The target is a bacterial SCP2 domain-containing protein.

Target sequence: MKFSFLLYALKIKIQKAAKKSAEFKEHLKEKNFTLVIKTADGKRGRFFTFLNGDVISKKGDDTNANVSLIWKDADSAFKIMASGNNEETMKALQNGILKLEGDAQLALWFTGTIKMMMKA

Starting nanobody, numbered sequentially along the chain: EVQLVESGGGLVQPGGSLRLSCAASDYTSSIRTTGWYRQAPGKGREFVAAITSGGIPLYADSVKGRFTISRDNSKNTVYLQMNSLRAEDTAVYYCAAILRVNPGKPYWGQGTQVTVSS

All structures and effects on binding described here are computed rather than measured.

L99->W, placed in CDR3 of the starting nanobody, leaves predicted binding about where it was. Leucine and tryptophan both only graze target N66, so the larger ring seems to find little to rest against. The starting design remains the parent sequence.

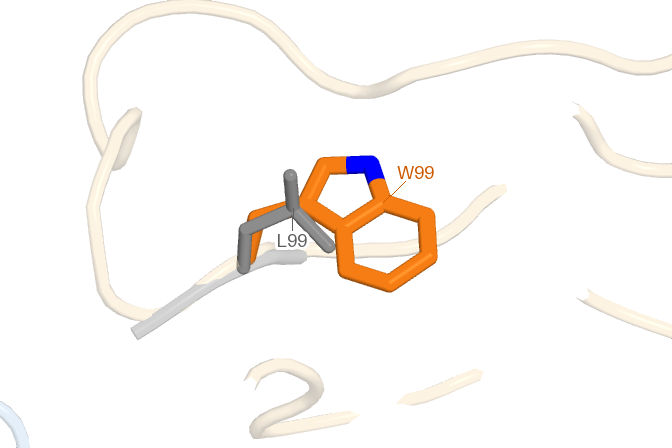
L99->W, with the old side chain in gray and the new one in orange; target residues, blue in the close-ups, are too distant to be drawn here. Each close-up shows one of several predicted models, with close polar atoms joined by dashes; some don't hold up in repeat predictions, and the text doesn't count them.

What is modeled next is R32->Q in CDR1, and it appears to enhance binding greatly. Arginine lies against target N64, A65 and N66 and hydrogen bonds to the N64 backbone. The shorter, neutral glutamine instead hydrogen bonds to target T34 and D62, while binder R100 takes up contact with N64. Glutamine can both donate and accept hydrogen bonds, which may suit this polar patch, and its smaller size may make room for R100. This mutant becomes the parent sequence.

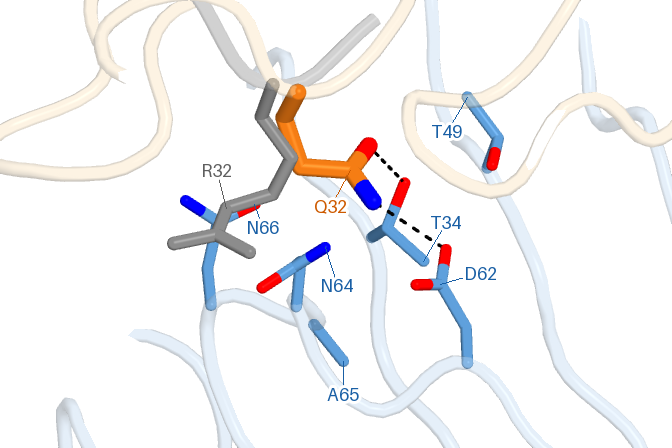
R32->Q beside target T34, D62, N64, A65 and N66.

Binding-wise, the mutant combining I56->L in CDR2 with G104->N in CDR3 is predicted to be strongly impaired. Leucine keeps isoleucine's contacts with target F47 and K58, and asparagine keeps glycine's backbone hydrogen bond to target N32. Binder R100 loses its hydrogen bond to target N64, but this mutant alone cannot show which substitution is responsible. The pair is dropped.

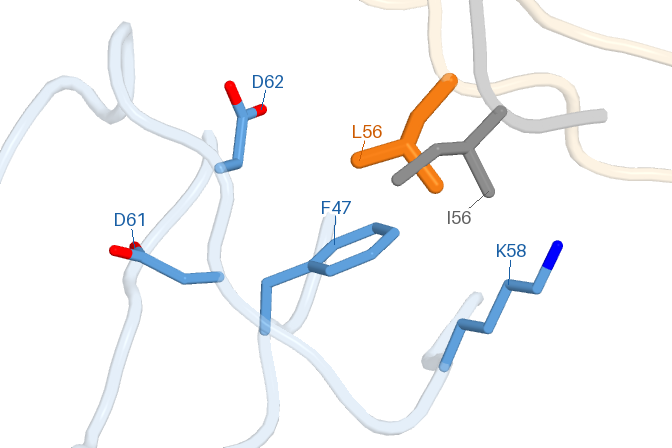
I56->L in the double mutant, beside target F47, K58, D61 and D62.

I56->L by itself, in the same parent sequence, shifts predicted binding unfavorably. Leucine still rests on target F47 but here loses K58, perhaps because its branch lies farther from the backbone. The decline is smaller than in the double mutant, suggesting that G104->N carries a cost of its own. The parent sequence stays as it is.

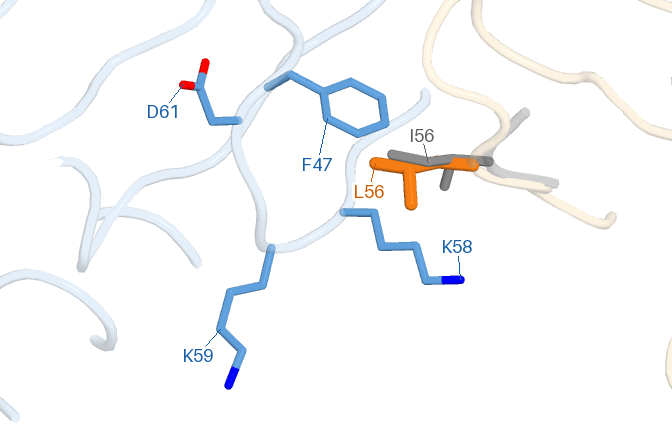
I56->L beside target F47, K58, K59 and D61.

With T33->V in CDR1 and I56->L together, computed binding improves. Valine sits on target T49 as threonine does, with a methyl in place of the hydroxyl, and L56 now touches target F47 and D62. Binder L58 gains contact with T49, while binder Q32 trades its hydrogen bond to target D62 for one to the N64 backbone. Since I56->L alone is unfavorable, the gain probably comes from valine, by itself or in cooperation with leucine. A nonpolar side chain may pack more comfortably against T49. Both substitutions enter the parent sequence.

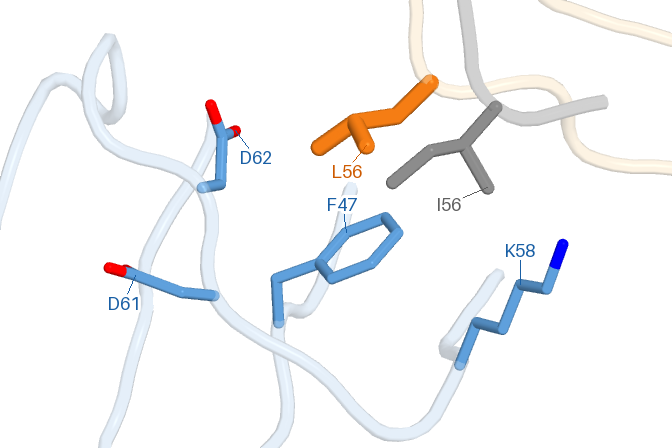
I56->L in the mutant that also carries T33->V, beside target F47, K58, D61 and D62.

Modeling P106->V in CDR3 suggests that it enhances binding. Proline touches target N32 and L51, whereas valine touches only N32, so the benefit may lie elsewhere in the loop. Binder R100 gains a hydrogen bond to the backbone of target A65. Binder P103 meets target K31 and forms a backbone-to-backbone hydrogen bond with N32, as binder G104 loses its own bond to that residue. Removing proline's backbone constraint plausibly lets CDR3 settle differently. This mutant is the new parent sequence.

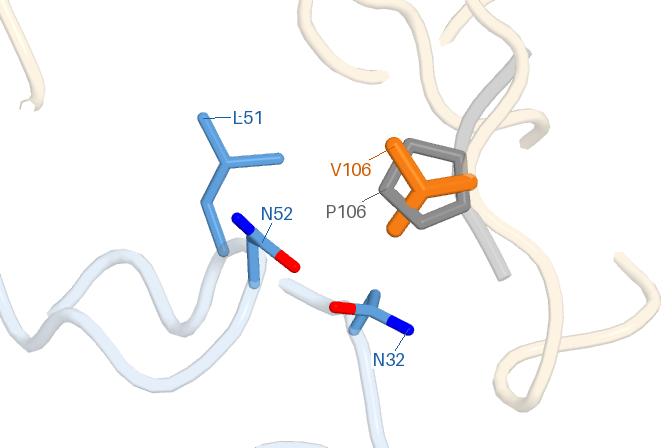
P106->V beside target N32, L51 and N52.

The V33->Y mutant is predicted to bind far less well. Valine fits against target T49, but with tyrosine the model finds no reliable arrangement of the complex, so no new contacts can be described. The ring is probably too large for the space. Valine is retained.

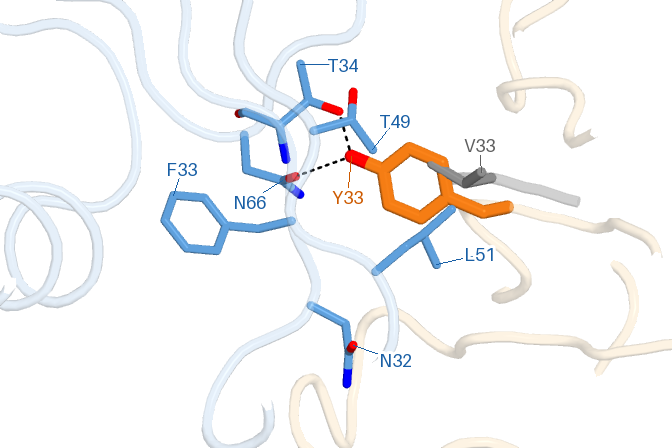
V33->Y near target F33, T34, T49 and L51.

Placing S53->D in CDR2 shifts computed binding sharply for the worse. Aspartate hydrogen bonds to target N64 just as serine does, yet binder Q32, L56 and L58 lose their contacts with target N66, D62 and T49, respectively. A negative charge may be unwelcome near the stretch carrying target D61 and D62, and it may also be costly to shield from water. Serine stays.

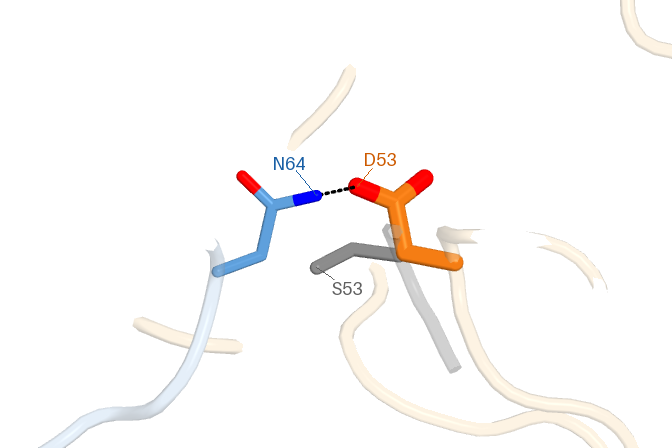
S53->D beside target N64.

L56->Q appears to leave modeled binding unaffected. Glutamine keeps leucine's contacts with target F47 and D62 and adds hydrogen bonds to target K58 and the D61 backbone. Such bonds may only repay what the amide gives up in leaving water. The parent sequence keeps leucine.

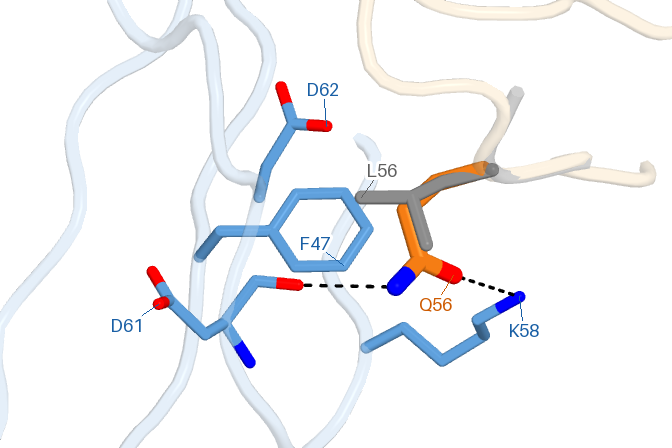
L56->Q beside target F47, K58, D61 and D62.

For P103->A in CDR3, predicted binding is impaired. Alanine preserves the backbone hydrogen bonds to target N32 and the contact with K31, but no longer reaches target L106. The loss of that nonpolar contact is a likely cause, and the substitution is not kept.

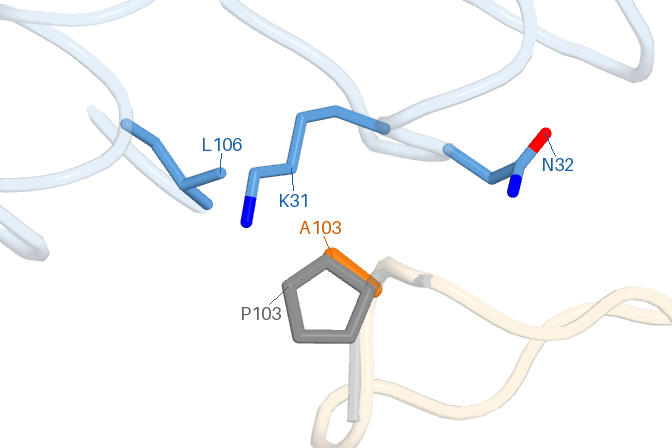
P103->A beside target K31, N32 and L106.

Q32->Y and L58->Y, placed together in the parent sequence, greatly reduce predicted binding. In CDR1, Y32 gives up glutamine's hydrogen bonds to target T34 and the N64 backbone, lying against T34, D62 and N64 and bonding to D62 instead. In CDR2, leucine spans target F47, T49, I56 and K58, whereas Y58 touches only target I56. Either ring could be a poor fit, and their effects cannot be separated. Neither is carried forward.

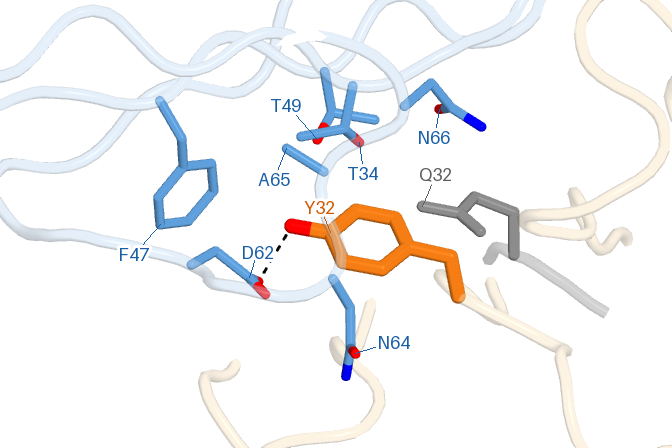
Q32->Y in the double mutant, beside target T34, D62, N64 and N66.

In the model, P103->Y appears to make little difference to binding. Tyrosine keeps proline's contacts with target K31 and L106 and the backbone bonds to N32, and adds a hydrogen bond to target D103. There is evidently room for a ring here, though no clear reward. Proline remains.

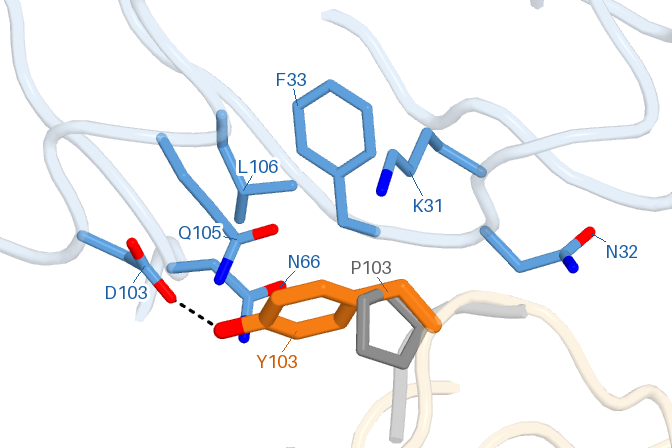
P103->Y beside target K31, N32, D103 and L106.

Expected binding for the mutant carrying V33->I and G104->D is reduced. The longer isoleucine touches target F33 instead of T49. Glycine only brushes target E30 and N32, whereas aspartate forms a salt bridge with target K31. Meanwhile, the hydrogen bonds from binder Q32 to target T34 and from binder S53 to target N64 disappear. The salt bridge does not make up for these changes, and neither substitution can be singled out. Both are discarded.

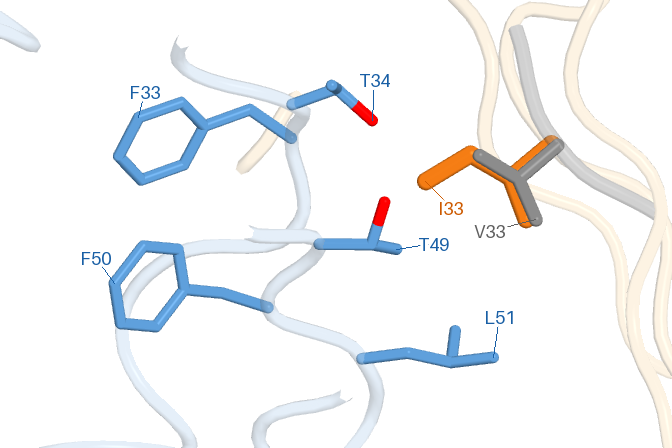
V33->I in the double mutant, beside target F33, T34, T49 and L51.

G104->K moves predicted binding in the unfavorable direction. Lysine brings a positive charge close to target K31, and the loop loses the contacts of binder P103 with K31 and binder V106 with target N32. Repulsion may contribute, but the mutants with asparagine or aspartate here also fare worse, so glycine's small size or backbone freedom may be what matters. Glycine is kept.

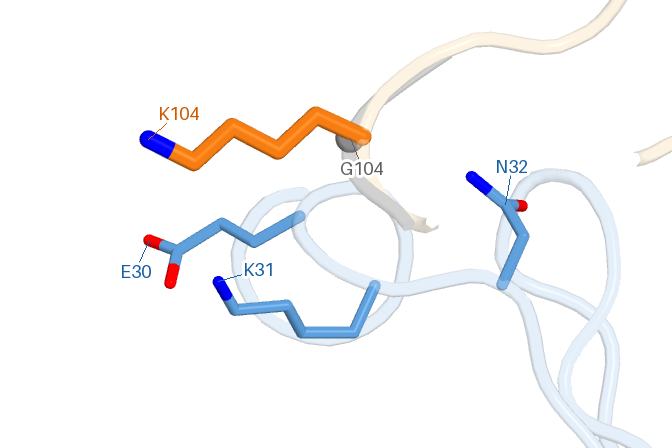
G104->K beside target E30, K31 and N32.

Modeled with V33->H, the nanobody appears to bind much more weakly. As with tyrosine, no dependable complex emerges to replace the one in which valine rests on target T49. Both results suggest that this site has no room for a ring. The parent sequence is unchanged.

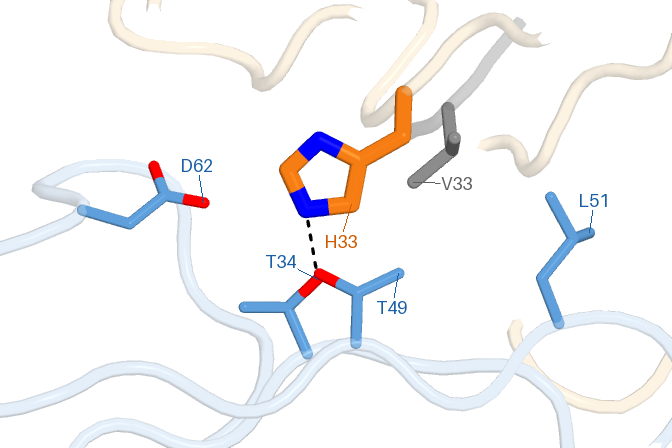
V33->H near target T34, T49, L51 and D62.

The K105->S mutant, altered in CDR3, is impaired in computed binding. Lysine and serine each make only marginal contact with target N32, so their direct contacts do not explain the result. Binder P103 does lose target K31, which hints at an effect on loop shape. Lysine stays.

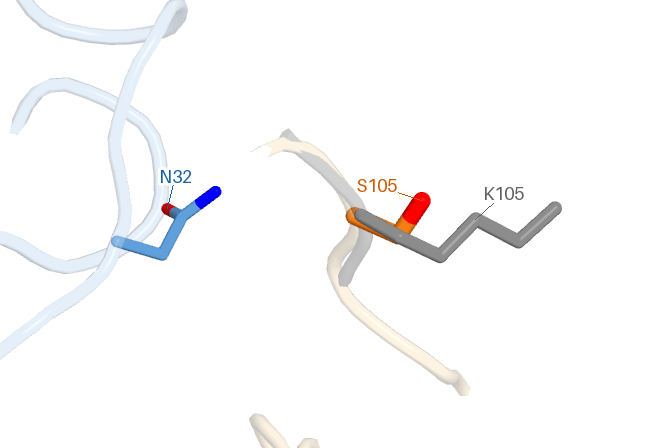
K105->S beside target N32.

Introducing P103->N leaves expected binding roughly where it was. Asparagine loses target K31 but keeps target L106 and the backbone bonds to N32, adding a side-chain hydrogen bond to the N32 backbone. Like proline and tyrosine, and unlike alanine, it reaches L106, supporting the idea that this contact matters. The parent sequence retains proline.

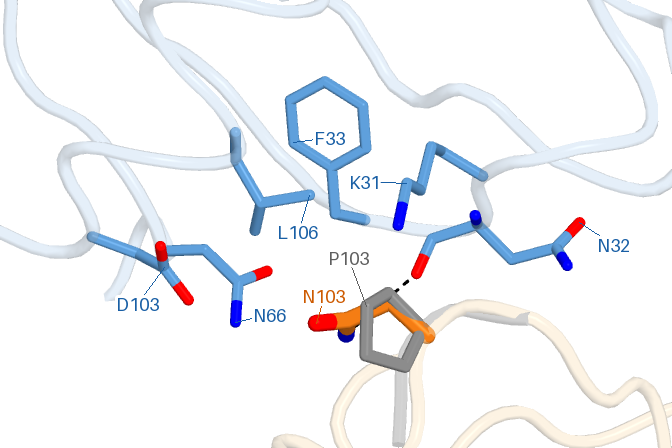
P103->N beside target K31, N32, D103 and L106.

S53->L, when modeled, seems to leave binding largely unaffected. Leucine rests against target N64 in place of serine's hydrogen bond. That bond therefore looks replaceable, and aspartate's penalty more likely reflects charge than size. The substitution is not adopted.

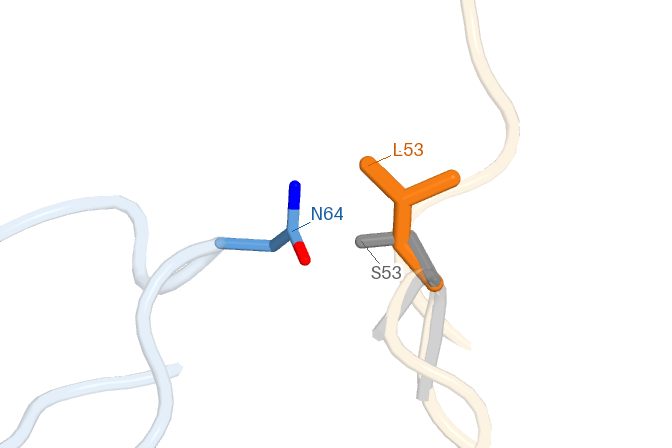
S53->L beside target N64.

The best design overall carries R32->Q, T33->V, I56->L and P106->V. It has a confidently modeled interface and is predicted to bind far better than the starting nanobody.

Final sequence: EVQLVESGGGLVQPGGSLRLSCAASDYTSSIQVTGWYRQAPGKGREFVAAITSGGLPLYADSVKGRFTISRDNSKNTVYLQMNSLRAEDTAVYYCAAILRVNPGKVYWGQGTQVTVSS

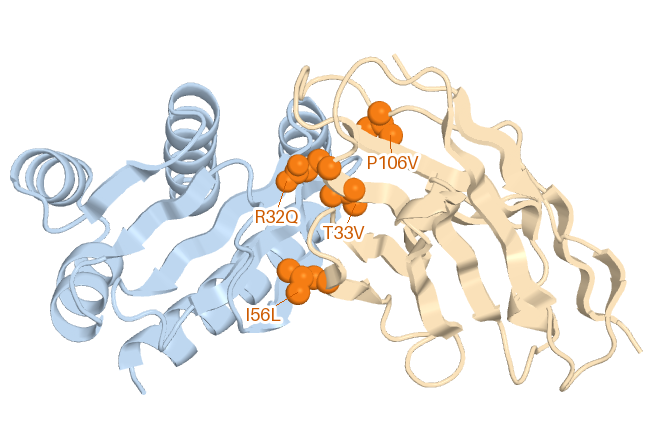
The whole final complex, with the target in pale blue, the binder in pale orange and the side chains that differ from the start as orange spheres.

Against this target, the predictions favor a compact CDR1, with glutamine at binder position 32 bonding to target T34 and N64, and a small nonpolar valine at 33 against target T49. In CDR2, binder L58 covers target F47, T49, I56 and K58. Position 56 accepts leucine or glutamine beside target F47, and position 53 accepts neutral serine or leucine beside target N64.

In CDR3, the favored arrangement has binder R100 bonding along target N64 to N66, a residue at 103 large enough to reach target L106 while its backbone pairs with N32, and G104, K105 and V106 following it. Binder framework residues Y37, F47 and W108 complete the interface at target L51, N52, D54 and I56, though no mutant tests them.

The predictions argue against rings at binder position 33, aspartate at 53, alanine at 103, serine at 105, replacing G104, and tyrosines at 32 and 58 together. An added hydrogen bond or salt bridge is not by itself a sign of better predicted binding.